The target is the dimerisation and phosphoacceptor domain of a signal transduction histidine kinase from an Acidobacteriota bacterium, a kind of domain that typically carries the histidine phosphorylated in signalling. The binder is an antibody Fv, a heavy and a light variable domain. No binding was tested at the bench: the structures and the outcomes below all come from computation.

Target sequence: MSSQPAQPSMTEKAIQGETIAQMRTLAHDLSNSIETVMQASYLLAQATLDDTNKRWVELIDKASRDAARINREIRDILRAHS

Starting binder, heavy and light chains: VH: QVQLQETGGGLVQPGGSMKISCVTSGFTLSLFSMSWVRQSPGKGLEWVAEIGSEVSDFTTYYAPSVKGRFTVSRDDSQNMVYLQMNNLRAEDTGIYYCAQRLIKFHGFHYWGQGTTVTVSS VL: DIVLTQTPLTLPVSPGQRATISCRASQSISDGLFSSLNWYQQKPGQPPKLLVHAPSNPQSGVPARFSGSGSGTDFTLTIHPVEPEDFATYYCQQSSYDSSTFGGGTKLEIK

In silico complex, binder last:
Amino acid sequence: MSSQPAQPSMTEKAIQGETIAQMRTLAHDLSNSIETVMQASYLLAQATLDDTNKRWVELIDKASRDAARINREIRDILRAHS
Amino acid sequence: QVQLQETGGGLVQPGGSMKISCVTSGFTLSLFSMSWVRQSPGKGLEWVAEIGSEVSDFTTYYAPSVKGRFTVSRDDSQNMVYLQMNNLRAEDTGIYYCAQRLIKFHGFHYWGQGTTVTVSS
Amino acid sequence: DIVLTQTPLTLPVSPGQRATISCRASQSISDGLFSSLNWYQQKPGQPPKLLVHAPSNPQSGVPARFSGSGSGTDFTLTIHPVEPEDFATYYCQQSSYDSSTFGGGTKLEIK
Repeated sequence: MSSQPAQPSMTEKAIQGETIAQMRTLAHDLSNSIETVMQASYLLAQATLDDTNKRWVELIDKASRDAARINREIRDILRAHS
Repeated sequence: QVQLQETGGGLVQPGGSMKISCVTSGFTLSLFSMSWVRQSPGKGLEWVAEIGSEVSDFTTYYAPSVKGRFTVSRDDSQNMVYLQMNNLRAEDTGIYYCAQRLIKFHGFHYWGQGTTVTVSS
Repeated sequence: DIVLTQTPLTLPVSPGQRATISCRASQSISDGLFSSLNWYQQKPGQPPKLLVHAPSNPQSGVPARFSGSGSGTDFTLTIHPVEPEDFATYYCQQSSYDSSTFGGGTKLEIK
């Protein structure tokens, strides 16, 4: 009986591929939610707001743009493993 | 102040090709997905294609009736959306509207006036 | 694909009366976060105008006489009282991630 260093089995590769596909779906869904937040923030910024509420809208816009960047990096990692 | 204006329609023979454009202004195009919707007397309103924003990696979607023949694209730096139509059929005849959702998955809030495409021998 | 069936195809009504337009979906439509049911008005020579989204939220500037209702597969647009400027064609529409479908239209005509 011999022990061999091995690459993942065909079953392990199938599970990894399924997990990557599930993660790509979740990242796609997250993109949709982030896009909705960015659009709502854009529309709010066009309203008449006092200075305090303008700062809250600017914070939301900045945070949502950063979330979009992070999610794009996640999608890029997932694409590289397909 | 949002404006959408379609251009490039006209008469084309079956099997021909045509590219139509949508000039946008009054909003930040890069934040929004954009759609093409067509209308004919016999078929009413029919959604044709959509192209997502940068957040959605510019993902494209097509109605089954045009998939493989039509290509939607955008140039956010020029405020343009395009529809390349190949292998045109009589059934593609209609008014083509550029339309915009304000929030993803909602209805089309802004519409252009449309450009007429006529596919006839 | 979700099929939307509108009834009636033509609806004759007198000004001042109530108009009720139905839209039936072949599959259930959710609450408007990731899909929605919408209503449009279209007059000759004009693009469609969004009246109601998801399915009971009127657009800004739309008169109160227009109301949308329904859930699941059965949706209704009600116009009461009908005004002369309301004679037009009305469409329901389903929006989702990767597709959108319109109903066949209901023409509201003067009786």

Residues are numbered sequentially along each chain, not by an antibody scheme. The site is helical. One stretch runs from target His28 to Leu43 and offers acidic Glu35, polar Asn32 and Gln39, and the larger Tyr42 and Leu43. The other contributes Ala68 and three arginines, Arg72, Arg75 and Arg79.

In the starting model the heavy chain made nearly all the contacts. In CDR-H1, Thr28, Leu31 and Phe32 met target Gln39 and Tyr42. In CDR-H2, Ser53 and Ser56 hydrogen-bonded to Glu35, while Val55 lay among Ser31, Glu35, Met38 and Ala68. In CDR-H3, Leu102 and Ile103 covered Leu43, Lys104 formed a salt bridge with Glu35, and Phe105 touched Asn32. This design was the first reference; each candidate was compared with the reference of its moment.

The predicted outcome of heavy p.Thr28Asp + light p.Tyr97Ser was no real change in binding to the target. Heavy Thr28 in CDR-H1 had met target Tyr42 partly through a backbone hydrogen bond, and Asp28 kept that bond and the contact. Light Tyr97 in CDR-L3 had only grazed Asp29 and Asn32, and Ser97 lost even that. Probably little changed because little had depended on either side chain. The reference stayed.

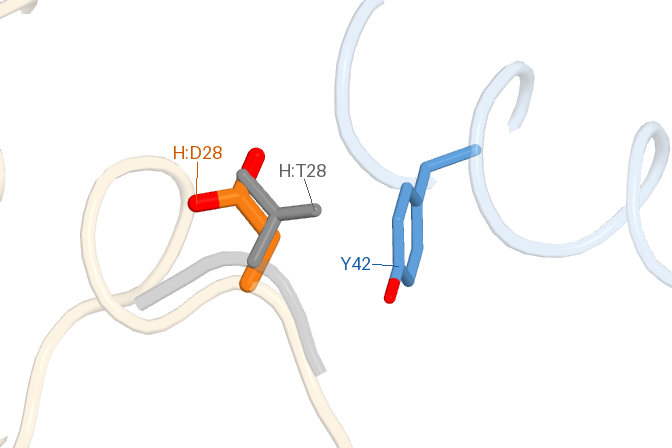
Close-up of heavy p.Thr28Asp beside target Tyr42, with the old side chain in gray, the new one in orange and the target in blue. Throughout, dashed lines are the polar contacts of just the one model drawn; the text follows the consensus of the predictions, so the two can differ.

Heavy p.Leu102Val + p.Ile103Val probably impaired binding, according to the prediction. Both edits sat in CDR-H3. Val102 still rested on target Leu43, but Val103 had only loose contact with Thr36, Gln39 and Leu43, where Ile103 had been firmly against Gln39, Ala40 and Leu43. Heavy Val55 also lost Ala68 and its backbone bond to Arg75. The shorter side chains may have covered less apolar surface. The reference stayed.

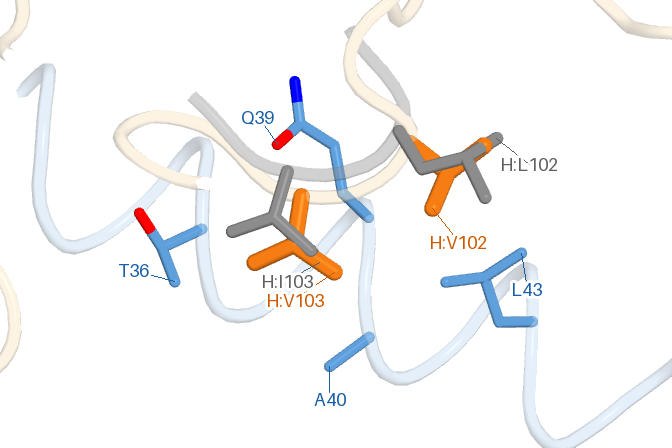
Close-up of heavy p.Ile103Val and p.Leu102Val near target Thr36, Gln39, Ala40 and Leu43.

When heavy p.Ile103Leu + p.Lys104Gly was introduced, what the prediction showed was steady binding. Leu103 settled against target Thr36 and Gln39 and gained a backbone hydrogen bond to Gln39. Gly104 gave up the lysine's salt bridge with Glu35, and Leu102 and Val55 lost contacts with Leu43 and Ala68. The new contacts of Leu103 may have offset these losses, though the pair was not separated. The reference stayed.

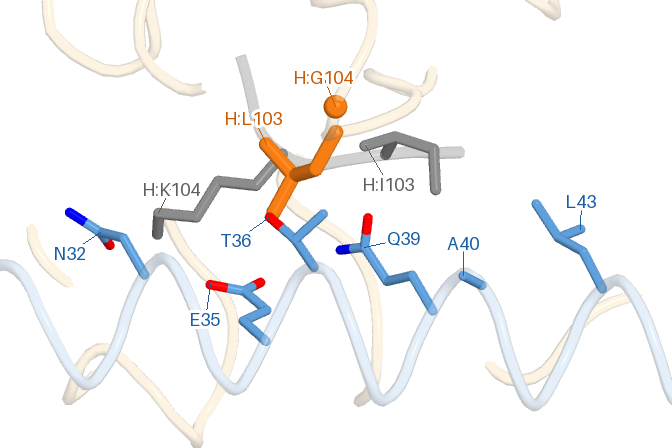
Close-up of heavy p.Ile103Leu and p.Lys104Gly near target Asn32, Glu35, Thr36, Gln39, Ala40 and Leu43.

The heavy p.Val55Ile + p.Asp57Glu + p.Lys104Glu + light p.Tyr97Arg variant was predicted to bind the target about as well as the reference. In CDR-H2, Ile55 kept Glu35 and Met38 but lost Ser31, Ala68 and the bond to Arg75. Glu57 formed salt bridges with target Arg75 and Arg79, although it also came near Asp76, of like charge. Glu104 and light Arg97 held no steady contact. The new charge pairing may have balanced what was lost. The reference stayed.

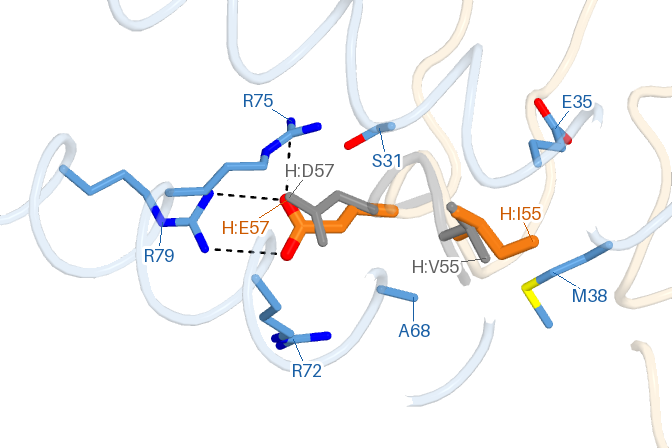
Close-up of heavy p.Val55Ile and p.Asp57Glu near target Ser31, Glu35, Met38, Ala68, Arg72, Arg75 and Arg79.

Relative to the reference, heavy p.Leu102Gln + p.Ile103Met seemed, in the prediction, to leave complex formation with the target unaffected. Gln102 merely brushed target Gln39 and Leu43, where Leu102 had covered Leu43. Met103 kept the contacts of Ile103 with Gln39, Ala40 and Leu43 and added Thr36. Methionine is also apolar, and its longer side chain may have made up for the weaker neighbor. The reference stayed.

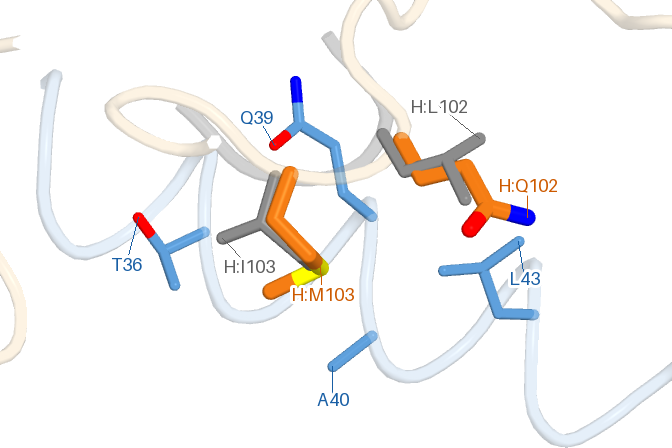
Close-up of heavy p.Ile103Met and p.Leu102Gln near target Thr36, Gln39, Ala40 and Leu43.

The predicted outcome of heavy p.Gly26Thr + p.Phe32Asn was a loss of binding to the target. Both residues belong to CDR-H1. Phe32 had lain against target Gln39 and Tyr42; Asn32 had only slight contact with Glu35 and Gln39. Thr26 lost Gly26's faint touch on Tyr42, and Thr28 lost its backbone bond there. A small polar side chain probably could not replace the phenylalanine's broad aromatic surface, but p.Gly26Thr may have contributed. The reference stayed.

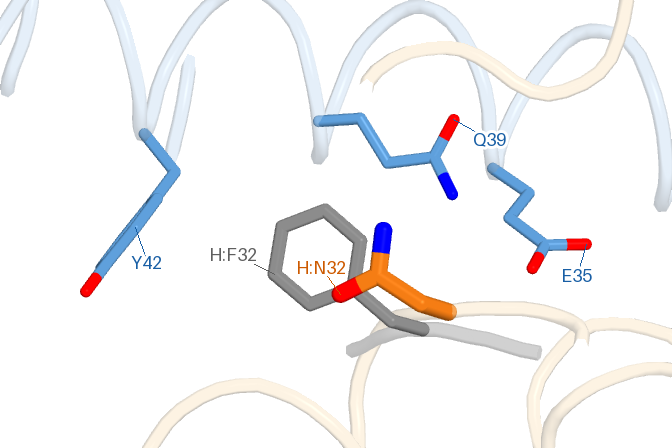
Close-up of heavy p.Phe32Asn near target Glu35, Gln39 and Tyr42.

Heavy p.Phe32Asn + p.Asp57Asn probably impaired binding severely, according to the prediction. The model gave no reliable placement, so the new contacts could not be read. In the reference, Phe32 covered Gln39 and Tyr42, while Asp57 in CDR-H2 came close to target Arg72, Arg75 and Arg79. Asn57 is neutral and could not pair with those arginines as an acid can, which may have added to the loss of the aromatic ring. The reference stayed.

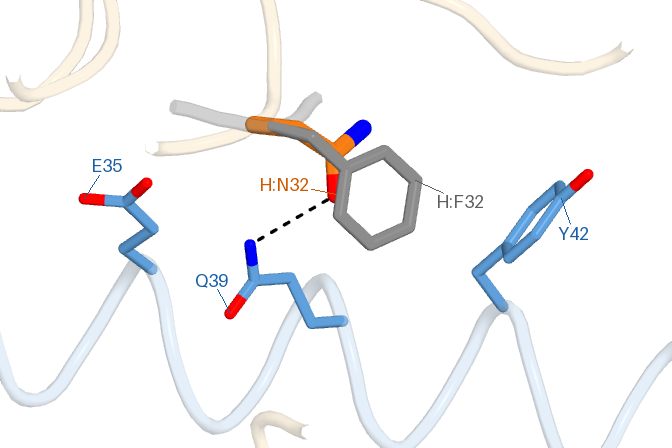
Close-up of heavy p.Phe32Asn near target Glu35, Gln39 and Tyr42.

When heavy p.Leu31Asn + p.Ser53Arg + p.Val55Met + p.Ile103His was introduced, what the prediction showed was far looser binding. Again no trustworthy pose came out. The edits touched all three heavy-chain loops: Leu31 had met target Tyr42, Ser53 had bonded to Glu35, Val55 had lain by Met38 and Ala68, and Ile103 had covered Leu43. Putting polar Asn and His where apolar side chains had been may have hurt, but the four edits cannot be told apart. The reference stayed.

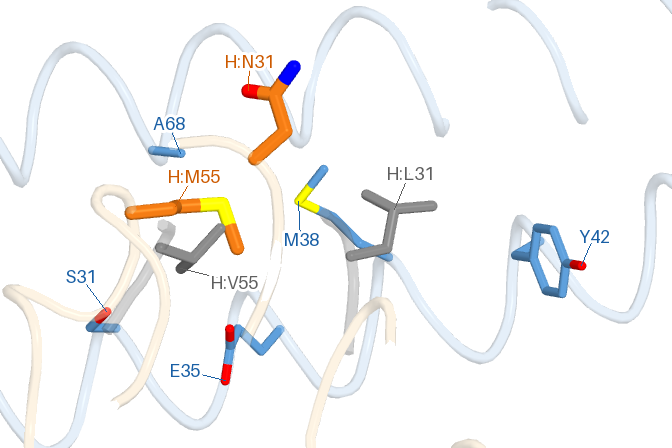
Close-up of heavy p.Val55Met and p.Leu31Asn near target Ser31, Glu35, Met38, Tyr42 and Ala68.

The heavy p.Glu54Asp + p.Val55Ala + p.Asp57Ile + p.Ile103Phe variant was predicted to bind the target less avidly than the reference. There were gains: Asp54 formed a salt bridge with target Arg72, Phe103 added Thr36, and Ser53 held Glu35 more fully. Against them, Ala55 kept only Glu35 of Val55's contacts, Lys104 lost its backbone bond to Gln39, and Phe105 left Asn32. The smaller Ala55 may have left apolar surface uncovered. The reference stayed.

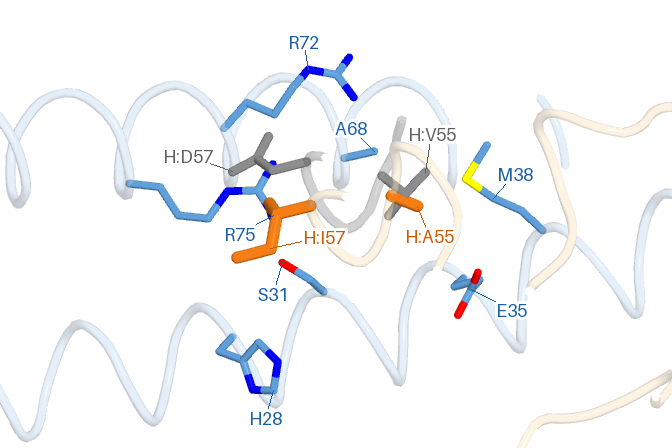
Close-up of heavy p.Val55Ala and p.Asp57Ile near target His28, Ser31, Glu35, Met38, Ala68, Arg72 and Arg75.

Relative to the reference, heavy p.Leu31Trp + p.Phe32Tyr + p.Lys104Leu + light p.Phe34Tyr seemed, in the prediction, to strongly disfavor complex formation with the target. Leu31 and Phe32 had both met target Tyr42, Lys104 had paired with Glu35, and light Phe34 in CDR-L1 had just reached Ser33. No dependable pose showed what replaced these contacts. Trp31 is much bulkier than leucine and may have fitted poorly, but that is a guess. The reference stayed.

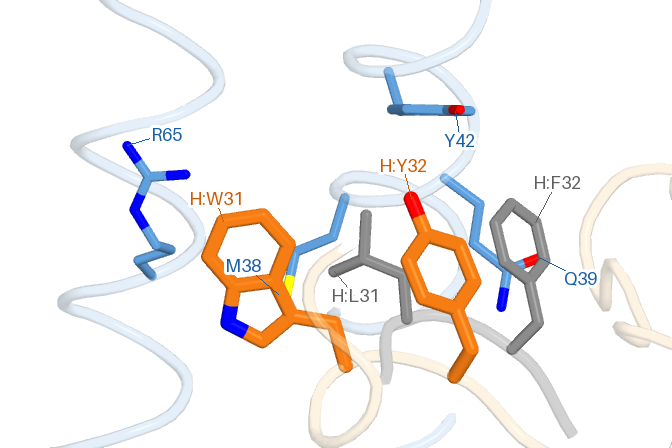
Close-up of heavy p.Leu31Trp and p.Phe32Tyr near target Met38, Gln39, Tyr42 and Arg65.

The predicted outcome of heavy p.Ser53Thr + p.Lys104Asp + p.Phe105Ser + light p.Ser36Tyr was no real change in binding to the target. Thr53 kept the side-chain bond to target Glu35 and added a backbone bond and closer contact. Asp104 and Ser105 lost the contacts of Lys104 and Phe105, and light Tyr36 gained none. Leu102 and Ile103 both left Leu43, though Ile103 reached Thr36. Threonine, with a hydroxyl and an extra methyl, may have offset the losses in CDR-H3. The reference stayed.

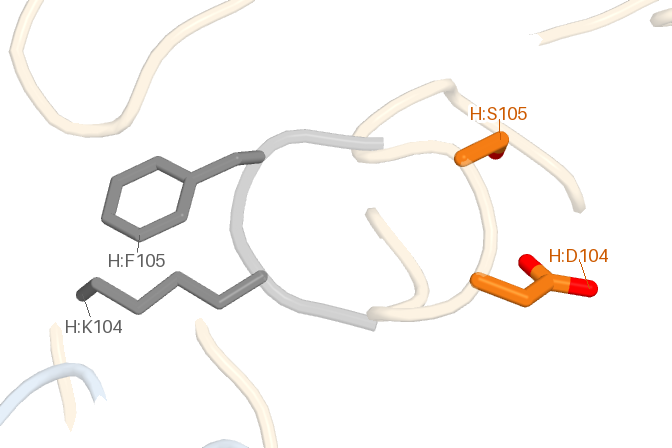
Close-up of heavy p.Lys104Asp and p.Phe105Ser, with the old binder laid onto the new pose and no target residue close enough to be drawn.

Heavy p.Phe27Leu + p.Val55Asp + p.Ser56Met + p.Leu102Val probably impaired binding severely, according to the prediction. Val55 had rested against target Met38 and Ala68, Ser56 had bonded to Glu35, Leu102 had covered Leu43, and Phe27 had touched Tyr42 lightly. The new pose was too uncertain to show their replacements. Asp55 would bring negative charge near Glu35, a plausible part of the problem, though not one this set isolates. The reference stayed.

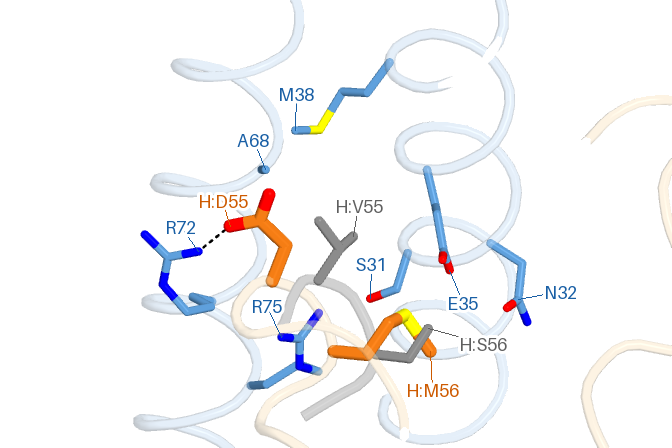
Close-up of heavy p.Val55Asp and p.Ser56Met near target Ser31, Asn32, Glu35, Met38, Ala68, Arg72 and Arg75.

When heavy p.Asp57Gly + p.Ile103Glu was introduced, what the prediction showed was looser binding. Asp57 had been near the target arginines, and Ile103 had covered Gln39, Ala40 and Leu43. The modelled contacts of Gly57 and Glu103 were not reliable. A charged Glu103 probably suited the apolar surface of Leu43 poorly, but the loss of the acid at 57 may have mattered too. The reference stayed.

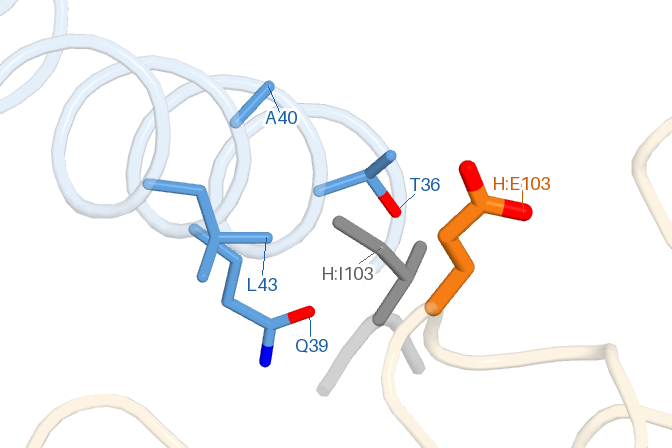
Close-up of heavy p.Ile103Glu near target Thr36, Gln39, Ala40 and Leu43.

The heavy p.Leu31Val + p.Ser33Tyr + p.Gly52Arg + p.Ser53Thr variant was predicted to bind the target more avidly than the reference. Tyr33, where Ser33 had hardly reached Glu35, now hydrogen-bonded to it and lay against it. Thr53 held Glu35 through side chain and backbone. Val31 kept the backbone bond to Gln39 and the contact with Tyr42, and Arg52 came loosely near Asn32 and Glu35. Ile103 lost Gln39 and Ala40. The fuller polar grip on Glu35 may explain the gain, which belongs to the four edits together. All four were carried forward as the new reference.

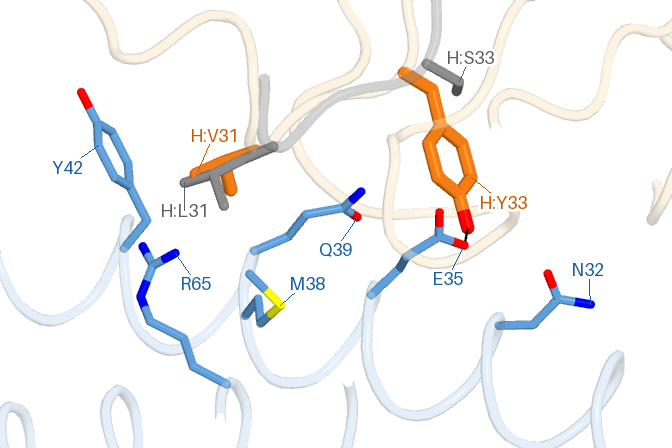
Close-up of heavy p.Leu31Val and p.Ser33Tyr near target Asn32, Glu35, Met38, Gln39, Tyr42 and Arg65.

Relative to the reference, heavy p.Thr28Asp + p.Asp57Glu seemed, in the prediction, to leave complex formation with the target unaffected. Asp28 again kept Thr28's contacts with target Tyr42. In this reference Asp57 formed salt bridges with Arg72, Arg75 and Arg79; Glu57 kept the last two and came near Asp76. Retaining the negative charge probably preserved most of the interaction. The reference stayed.

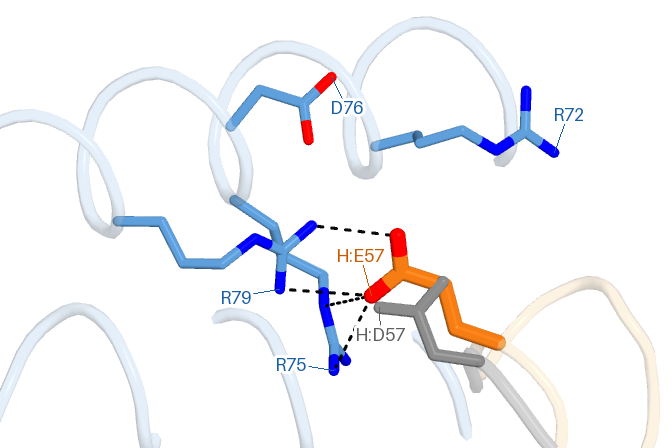
Close-up of heavy p.Asp57Glu near target Arg72, Arg75, Asp76 and Arg79.

The predicted outcome of heavy p.Thr53Ile + p.Thr59Ser was a loss of binding to the target. Ile53 still touched target Glu35 but lost both hydrogen bonds to it. Ser59, also in CDR-H2, gave up Thr59's faint contact with His28. An isoleucine side chain cannot hydrogen-bond to an acid, which is the likelier cause, although the two edits came together. The reference stayed.

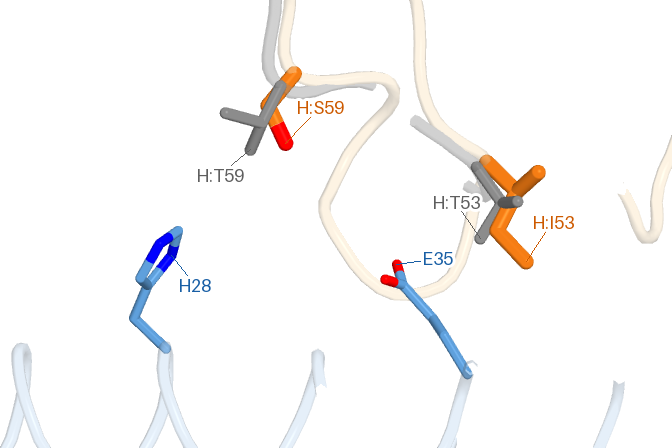
Close-up of heavy p.Thr53Ile and p.Thr59Ser near target His28 and Glu35.

Heavy p.Ile103Leu + p.Lys104Asp probably improved binding, according to the prediction. Ile103 had touched only target Leu43; Leu103 lay against Glu35, Thr36 and Gln39 and made a backbone bond to Gln39. Arg101 gained a backbone bond to Gln39 as well. Asp104 held no steady contact, giving up Lys104's backbone bond to Gln39 and its contact with Asn32. The better-placed apolar side chain at 103 may account for the gain, but the pair was not split. Both edits were carried forward as the new reference.

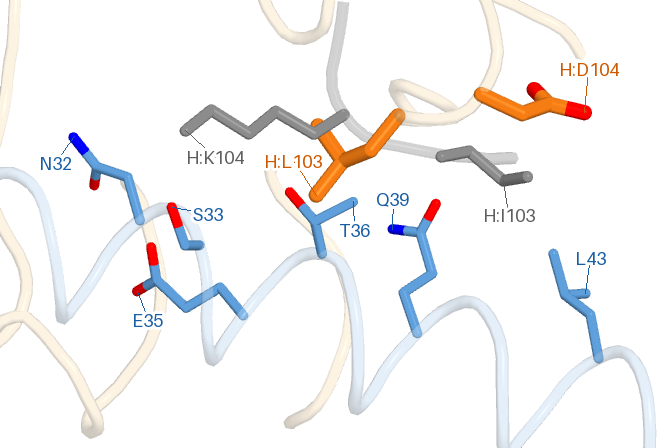
Close-up of heavy p.Ile103Leu and p.Lys104Asp near target Asn32, Ser33, Glu35, Thr36, Gln39 and Leu43.

When heavy p.Phe27Tyr + p.Thr59Leu + p.Leu102Pro + light p.Tyr97Ile was introduced, what the prediction showed was far looser binding. Light Ile97 lay against target Asn32 but lost Tyr97's hydrogen bond to Asp29. Arg101 and Leu103 lost their backbone bonds to Gln39, and Ser56 lost its own to Glu35. Tyr27 and Leu59 brought no firm contact, while Arg52 gained a salt bridge with Glu35. Proline restricts the backbone, so Pro102 may have disturbed its neighbors in CDR-H3. The reference stayed.

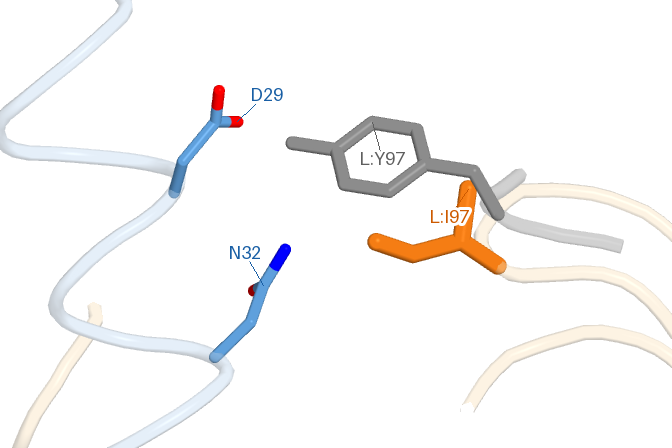
Close-up of light p.Tyr97Ile near target Asp29 and Asn32.

The overall best was therefore the reference carrying heavy p.Leu31Val + p.Ser33Tyr + p.Gly52Arg + p.Ser53Thr + p.Ile103Leu + p.Lys104Asp. It was predicted to bind far better than the starting design, with moderate confidence in its modelled interface.

Final binder, heavy and light chains: VH: QVQLQETGGGLVQPGGSMKISCVTSGFTLSVFYMSWVRQSPGKGLEWVAEIRTEVSDFTTYYAPSVKGRFTVSRDDSQNMVYLQMNNLRAEDTGIYYCAQRLLDFHGFHYWGQGTTVTVSS VL: DIVLTQTPLTLPVSPGQRATISCRASQSISDGLFSSLNWYQQKPGQPPKLLVHAPSNPQSGVPARFSGSGSGTDFTLTIHPVEPEDFATYYCQQSSYDSSTFGGGTKLEIK

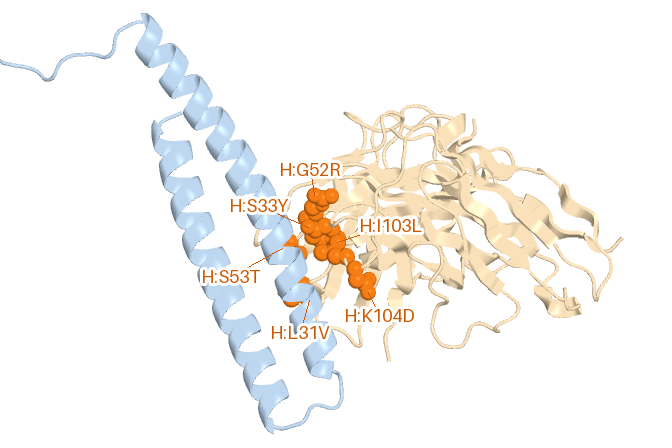
The whole final complex, with the target in pale blue, the binder in pale orange and the side chains that differ from the start as orange spheres.

What the predictions favored was a heavy-chain interface centered on target Glu35. Tyr33, Thr53 and Ser56 all hydrogen-bonded to it in the final model, so these positions called for side chains that can do so; an apolar residue at 53 appeared in a losing pair. Beside it, Phe32 supplied an aromatic surface for Gln39 and Tyr42, and both sets that put asparagine there lost. Position 31 accepted valine, while asparagine and tryptophan came only in losing sets.

Position 57 favored an acid facing Arg72, Arg75 and Arg79: glutamate was tolerated, whereas the sets with neutral replacements all lost. Position 55 favored a mid-sized apolar side chain near Met38 and Ala68. Isoleucine was tolerated in company; alanine, methionine and aspartate appeared in losing sets. Position 103 favored leucine, with methionine tolerated, and the sets with valine, phenylalanine, histidine or glutamate there fared worse.

Some positions asked for little. Position 28 took threonine or aspartate, since its backbone made the bond to Tyr42, and position 104 took glycine, glutamate or aspartate without apparent cost. The light chain played a smaller part, through Phe34 on Asn32 and Tyr97 on Asp29. The things to avoid, on these predictions, were losing the hydrogen bonds to Glu35, the aromatic ring at 32 or the acid at 57, and placing charge at 55 or 103. Because the edits came in groups, each of these lessons remains an inference.